Biochemist: The target is a DUF4230 domain-containing protein from Bacteroides: MKTILSIVLTACVLFGCNNPTTSLTPQEKAFAGKYYAIKSDTIGIKQIYGTIESYTDYKIDRSAYSSAMLKLFFSTESIGTIILEYEIMYNSDWKIQNDTLFERLIPDSYKMSLKEINQQGILADKISEQMEPFAEMFSAQLKEELLKQDAVKIVELTPEKIVVELDGVNETIKKVK

The starting design is a 63-residue minibinder: MSSSSSSGIMGLFRILRRIRRAAEALDRGEEPRSSPSIAARVATLRAMYRWFRRYLDGDDDDD

Computed backbone of the complex, before any changes:
Amino acid sequence: MKTILSIVLTACVLFGCNNPTTSLTPQEKAFAGKYYAIKSDTIGIKQIYGTIESYTDYKIDRSAYSSAMLKLFFSTESIGTIILEYEIMYNSDWKIQNDTLFERLIPDSYKMSLKEINQQGILADKISEQMEPFAEMFSAQLKEELLKQDAVKIVELTPEKIVVELDGVNETIKKVK
Amino acid sequence: MSSSSSSGIMGLFRILRRIRRAAEALDRGEEPRSSPSIAARVATLRAMYRWFRRYLDGDDDDD
């Protein structure tokens, strides 16, 4: 009796029984993994251009880790293009129900920081100092949008990609692992 | 609308797209249909650009 019960408990632990309430569906198992995308866009104002290069790891424990590099390109007449590189990192939880991906930001995990400026010395220091209040506002605004619990319709899922519908437009995101 | 937006990789892309659309509407002289928070992001980016113009190029009149 005791030996049989002990074996059962050990097997559940050893085989990584997810909490029974968090077991992944076949669709969720097929979705889980690492995703990568890069998007460049004019941010819709003169001489400002931006790119987001993003990576997300959707893990089998229903957690996710996201890392993104936001580059802002400011065109100037005197010294050419100023490039500000911001790193954005956060954790979230996720699930899929009825072909719909839900993802929720873990608020205290969100960070955005200046990673690099394509300038040197005193000029880089001045830009960094002057841009800090703007970056803090922009970061808070991004965090606010990410905090909304969200849903994305899955259009197609293969081992190599996911296709989702965002605002009536299909987006293809590469699965890298 | 704000009925649903994703966080993670999809959410950032959606937010960037909404910022672009709002800024383009303003440049055409149209009222943007975006939320006030998206309009605030456009204003923040424009303030950053104006600072670069003033400090680096000496321009106070170019918007």

What does the site look like?

Structural biologist: Every structure and effect here is predicted, and none is measured. The binder's first helix lays I9, M10 and F13 against the target's strands, while its arginines pair with target D41, D150, D167 and E171. Its second helix covers a hydrophobic surface that includes target F74, I82, M131, F134 and F138. Each trial makes swaps in the binder and is compared with the baseline, the best design so far.

Biochemist: S7P changes a loop serine that rests on target L146. Is the variant predicted to lose affinity?

Structural biologist: No, predicted affinity is preserved, and the baseline stays. The proline touches target E103 instead, and binder Y49 loses its hydrogen bond to target Q47. This loop seems to tolerate a stiffer residue without profiting from it.

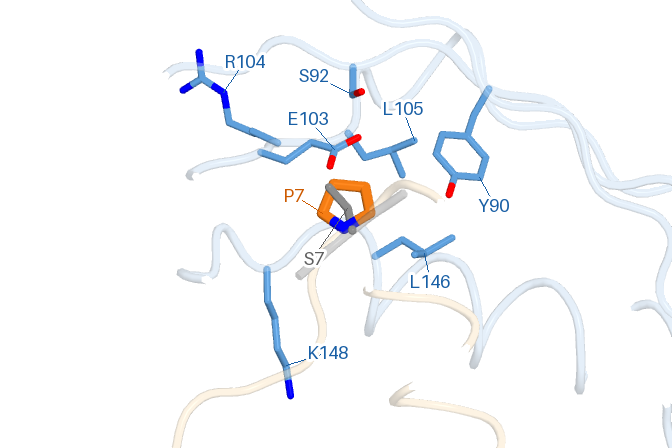
S7P near target E103 and L146, with the old side chain gray, the new one orange and target residues blue. The close-ups each come from a single predicted structure, whose polar contacts are dashed; only those that persist from model to model count as bonds in the text.

Biochemist: In R14K/R17F, the first arginine forms salt bridges with target D150 and D167; the second pairs with target E171 and hydrogen-bonds to the L166 backbone. Is this modelled as a stronger binder?

Structural biologist: No, as a weaker one. The lysine keeps only the bridge to target D150, and the phenylalanine merely grazes the surface. Lost charge pairing on this acidic patch is a likely cause, though neither swap is tested alone.

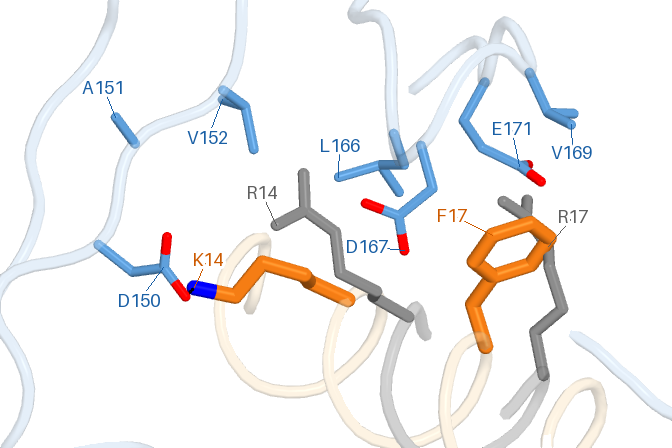
R14K/R17F beside target D150, L166, D167 and E171.

Biochemist: R20L/R53K replaces arginines paired with target D41 and E77, respectively. Would it be preferred over the baseline?

Structural biologist: No, the baseline is predicted to bind better. The lysine still pairs with target E77, but the leucine lies against target T42 and cannot bridge to D41. That loss may be the cost, although the swaps come together.

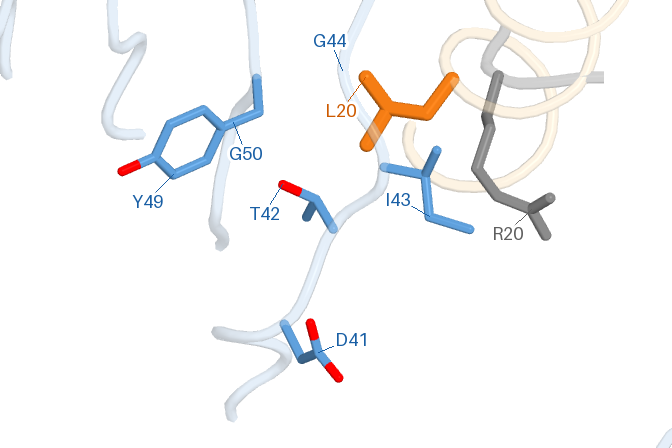
R20L near target D41, T42 and I43.

Biochemist: S37R replaces a second-helix serine that hydrogen-bonds to target E145. Is it a stronger or weaker binder?

Structural biologist: Neither, it is computed to be about on par and is not kept. The arginine forms a salt bridge with target E144, so one polar contact may simply stand in for another.

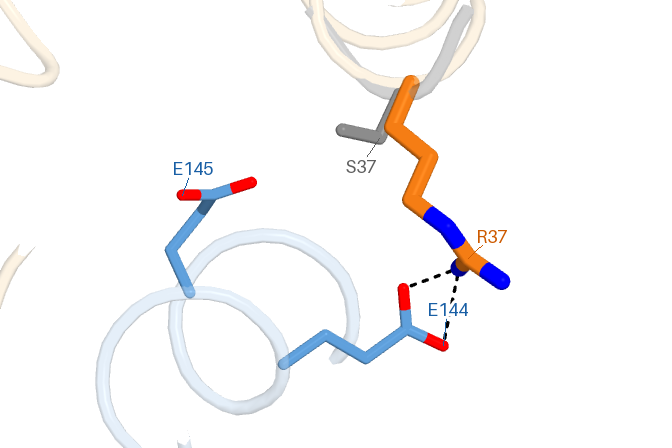
S37R beside target E144 and E145.

Biochemist: In M10K/A47L, the methionine nestles among target I162, V164, L166 and I173, and the alanine meets target F134. Is this a stronger binder than the baseline?

Structural biologist: No, it is predicted to be far weaker. No reliable bound arrangement emerges, so there are no new contacts to read. Burying a charge among hydrophobic side chains is a plausible penalty, but the bigger leucine could also crowd target F134.

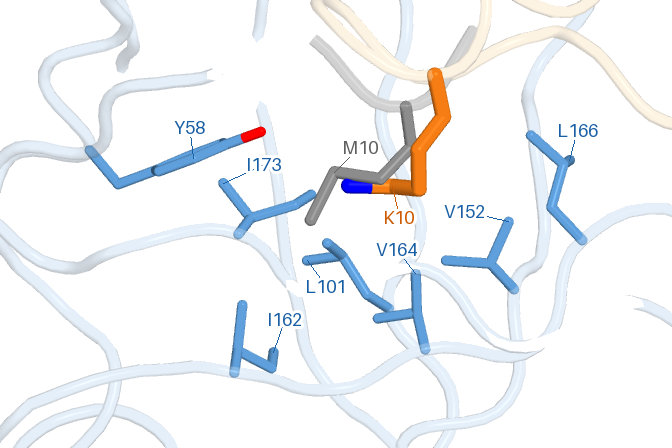
M10K among target I162, V164, L166 and I173.

Biochemist: Binder M48, in the second helix, sits against target F74, M131 and F134. Would the design bind better or worse after M48S?

Structural biologist: Worse, by the prediction. The serine hydrogen-bonds to the backbone of target Q130, the binder shifts, and its I9 loses packing on the strands. A small polar group probably cannot fill the space that methionine occupies.

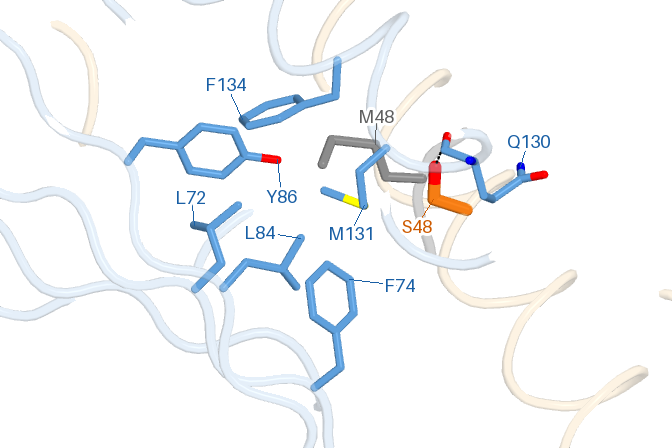
M48S with target F74, Q130, M131 and F134.

Biochemist: Y49T replaces a tyrosine that hydrogen-bonds to target Q47 and touches I48 and F74. Does the variant lose affinity?

Structural biologist: No, affinity is expected to hold, and the baseline is unchanged. The threonine touches only target I48, which suggests that the ring and its hydrogen bond add little.

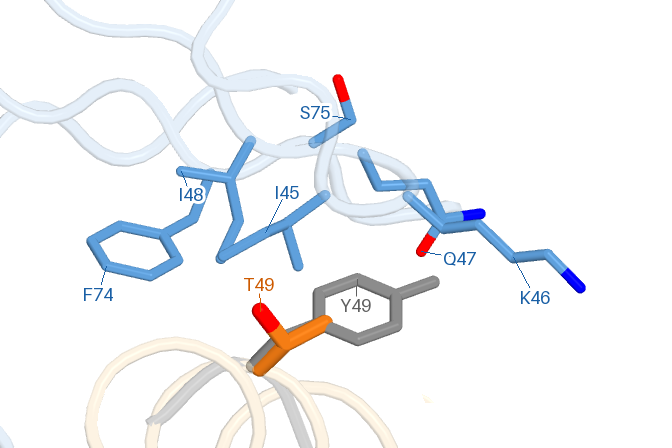
Y49T near target Q47, I48 and F74.

Biochemist: In S5A/R46L, the loop serine only brushes target K148 through A151, and the second-helix arginine leans on target I45. Is this a stronger binder?

Structural biologist: Yes, it is predicted to be stronger and becomes the baseline. The alanine makes only glancing contact, now also around target E103, and the leucine stays on target I45. Binder R20 gains a hydrogen bond to the target D41 backbone. Leucine may suit a hydrophobic neighbour better, or the loop may settle differently; neither swap can be credited alone.

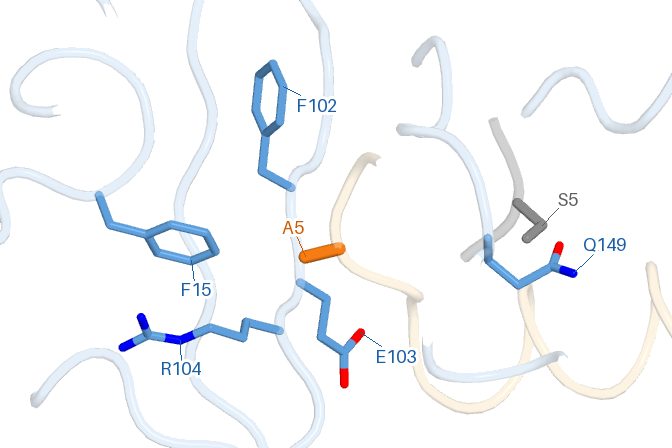
S5A near target F102, E103, R104 and Q149, with the old binder laid onto the new pose.

Biochemist: In this baseline, binder S7 touches target E103. Would S7P be preferred here?

Structural biologist: No, the baseline binds better in the models. The proline adds a backbone hydrogen bond to target Y90 and contacts with R104 and L146, but binder M10 loses target I162 and binder L16 changes partners. Stiffening the loop may now displace the first helix. A swap that is neutral in one background can cost in another.

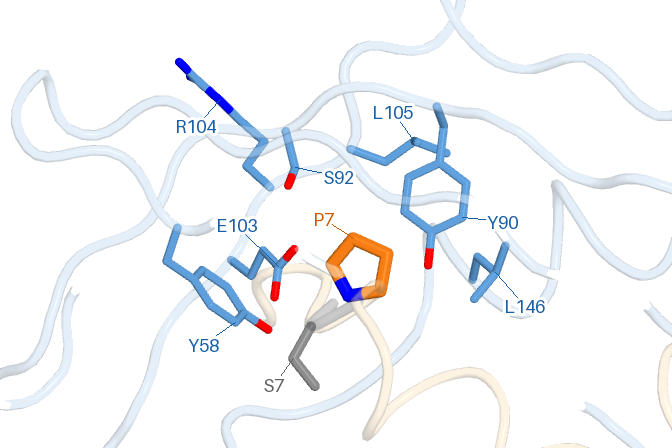
S7P with target Y90, E103, R104 and L146.

Biochemist: In S6Q/L16I, the serine shares a backbone hydrogen bond with target E103, and the first-helix leucine touches target T42 and I52. Stronger or weaker than the baseline?

Structural biologist: Weaker, as computed. The glutamine keeps that bond and reaches target Q149, while the isoleucine finds no consistent partner. Branching close to the backbone may shorten its reach, though the pair leaves the cause open.

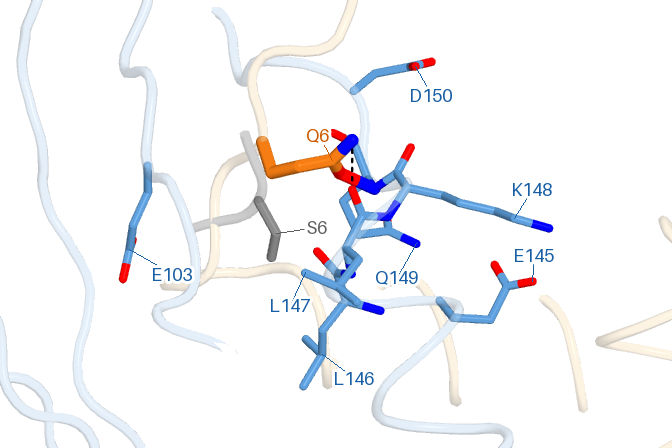
S6Q beside target E103 and Q149.

Biochemist: Binder S37 now both touches and hydrogen-bonds to target E145. Is S37R a stronger binder than this baseline?

Structural biologist: No, it is predicted to be weaker. The arginine pairs with target E145 but sits near the positive K148. Repulsion could explain the difference from the earlier trial, where it pairs with target E144.

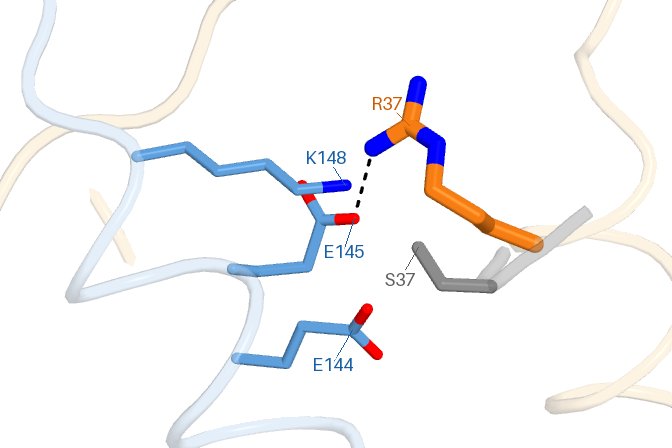
S37R near target E144, E145 and K148.

Biochemist: Binder A5 skims the surface, while binder F52 sits among target F74, I82, I127 and M131. Would binding be better or worse after A5R/F52M?

Structural biologist: Worse, the models suggest. The arginine touches target D150, and the methionine keeps the ring's partners except target I127. Binder I9 and M10 also lose contacts. The ring may fill that pocket better, or the arginine may disturb the loop.

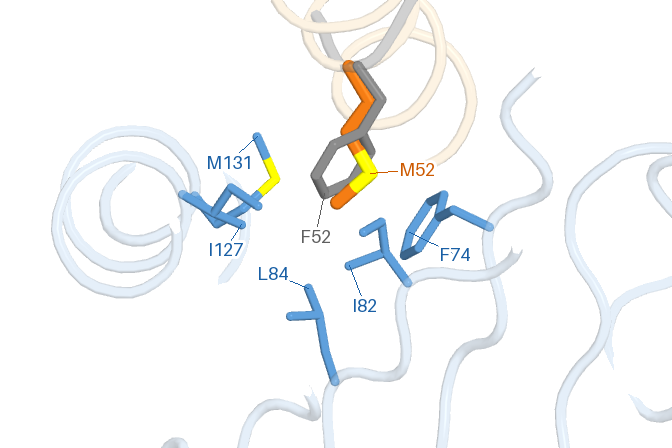
F52M among target F74, I82, I127 and M131.

Biochemist: M10Y changes the methionine now enclosed by target L101, V152, I162, V164, L166 and I173. Does the variant lose affinity?

Structural biologist: Yes, predicted affinity is lost. The tyrosine keeps those neighbours except target I162, and binder R17 slips off target V169. A flexible, nonpolar chain probably fits this pocket better than a rigid ring with a hydroxyl.

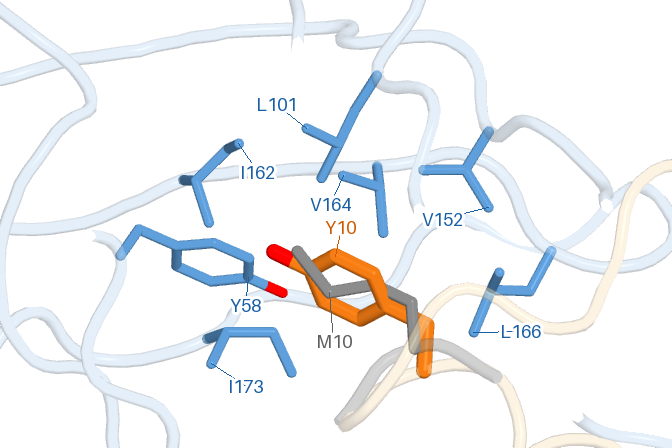
M10Y among target L101, V152, I162, V164, L166 and I173.

Biochemist: T44Y replaces a second-helix threonine lying against target F134. Is it a stronger binder?

Structural biologist: No, it is modelled as far weaker, and the binder cannot be placed with confidence. Contacts cannot explain this, but tyrosine may be too bulky where the binder and target helices meet.

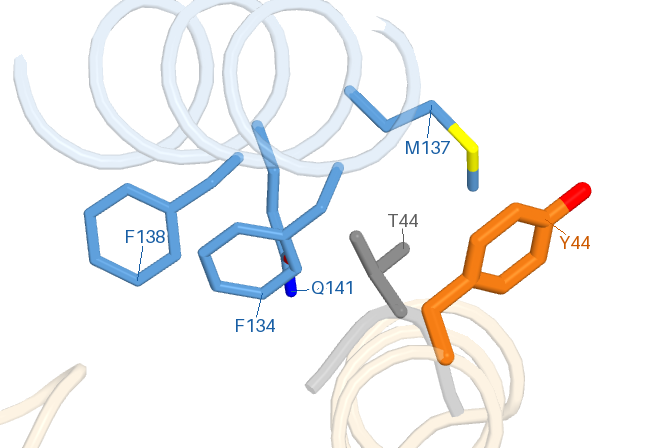
T44Y beside target F134, M137, F138 and Q141.

Biochemist: In R14I/I19F, the arginine pairs with target D167 and hydrogen-bonds to the D150 backbone, and the isoleucine touches target F138. Would this be preferred over the baseline?

Structural biologist: No, the baseline is expected to bind far better. The new isoleucine touches target Q149 and L166 without those polar bonds, and the phenylalanine stays on target F138. Both trials that replace binder R14 lose its bridge to target D167, which hints that it matters, but neither isolates it.

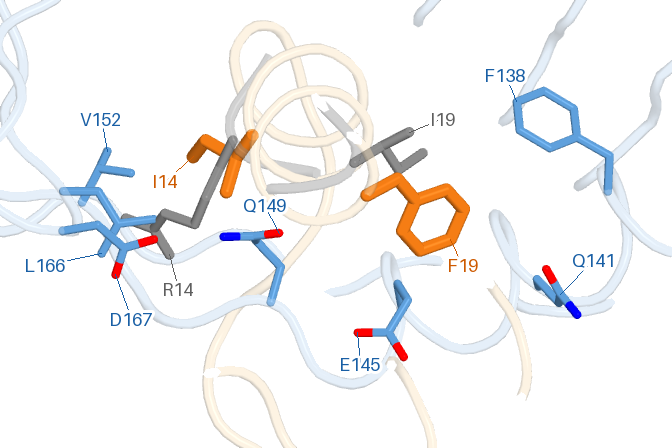
R14I/I19F with target F138, Q149, L166 and D167.

Biochemist: Binder R41, in the second helix, touches target F138, hydrogen-bonds to Q141 and forms a salt bridge with E145. Would binding be better or worse after R41M?

Structural biologist: Far better, by the prediction, and this becomes the baseline. The methionine gives up the polar bonds and lies against target F138, Q141 and now L142. The spot seems mainly hydrophobic, so the salt bridge may not have repaid the cost of taking arginine out of water.

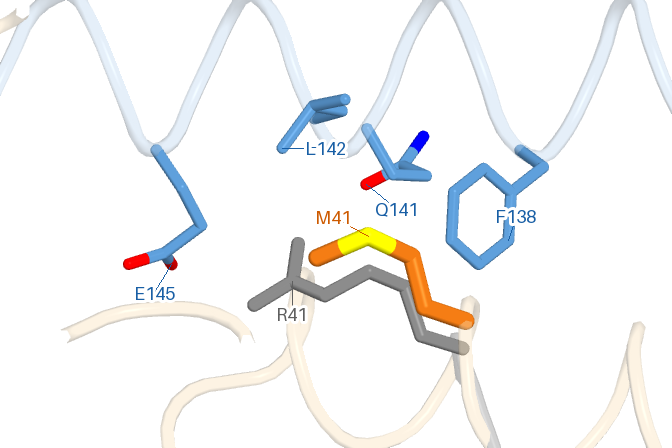
R41M beside target F138, Q141, L142 and E145.

Biochemist: I9V trims a residue that touches target Y36, S54 and I173 and makes a backbone hydrogen bond to T56. Is it a stronger binder than the baseline?

Structural biologist: No, it is predicted to be equivalent and is not kept. The valine loses only target Y36, so that contact appears dispensable.

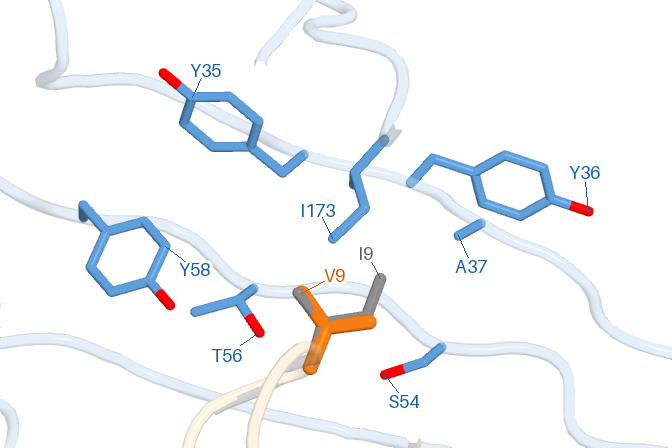
I9V near target Y36, S54, T56 and I173.

Biochemist: Which design comes out best overall?

Structural biologist: The one carrying S5A/R41M/R46L, predicted to bind far better than the start, with a confidently modelled interface: MSSSASSGIMGLFRILRRIRRAAEALDRGEEPRSSPSIAAMVATLLAMYRWFRRYLDGDDDDD

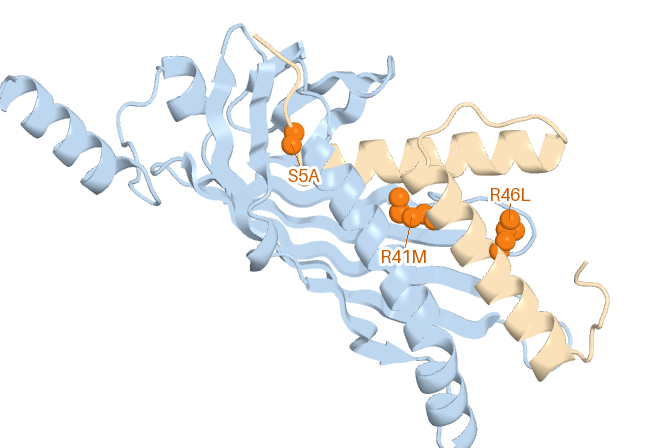
The whole final complex, with the target pale blue, the binder pale orange and the side chains changed by S5A/R41M/R46L as orange spheres.

Biochemist: So what does this target want from a binder?

Structural biologist: The predictions favor well-fitted hydrophobic side chains bordered by arginines. Single swaps make the clearest case for the binder's methionines: M10 in the strand pocket around target I162, M41 against target F138 and L142, and M48 among target F74, M131 and F134. Paired swaps give less certain support for binder A5, L16, L46 and F52, and for binder R14, R17 and R20 facing target D167, E171 and D41, respectively. Binder positions 9 and 49 tolerate the smaller valine and threonine.

The predictions disfavor a bulky ring at binder position 44, a small polar residue at 48, and tyrosine or probably a charge at 10. Proline at 7 and arginine at 37 are neutral at best. They favor keeping arginines on the first helix, opposite the target's acidic residues, and choosing a nonpolar side chain at 41, even at the price of a salt bridge.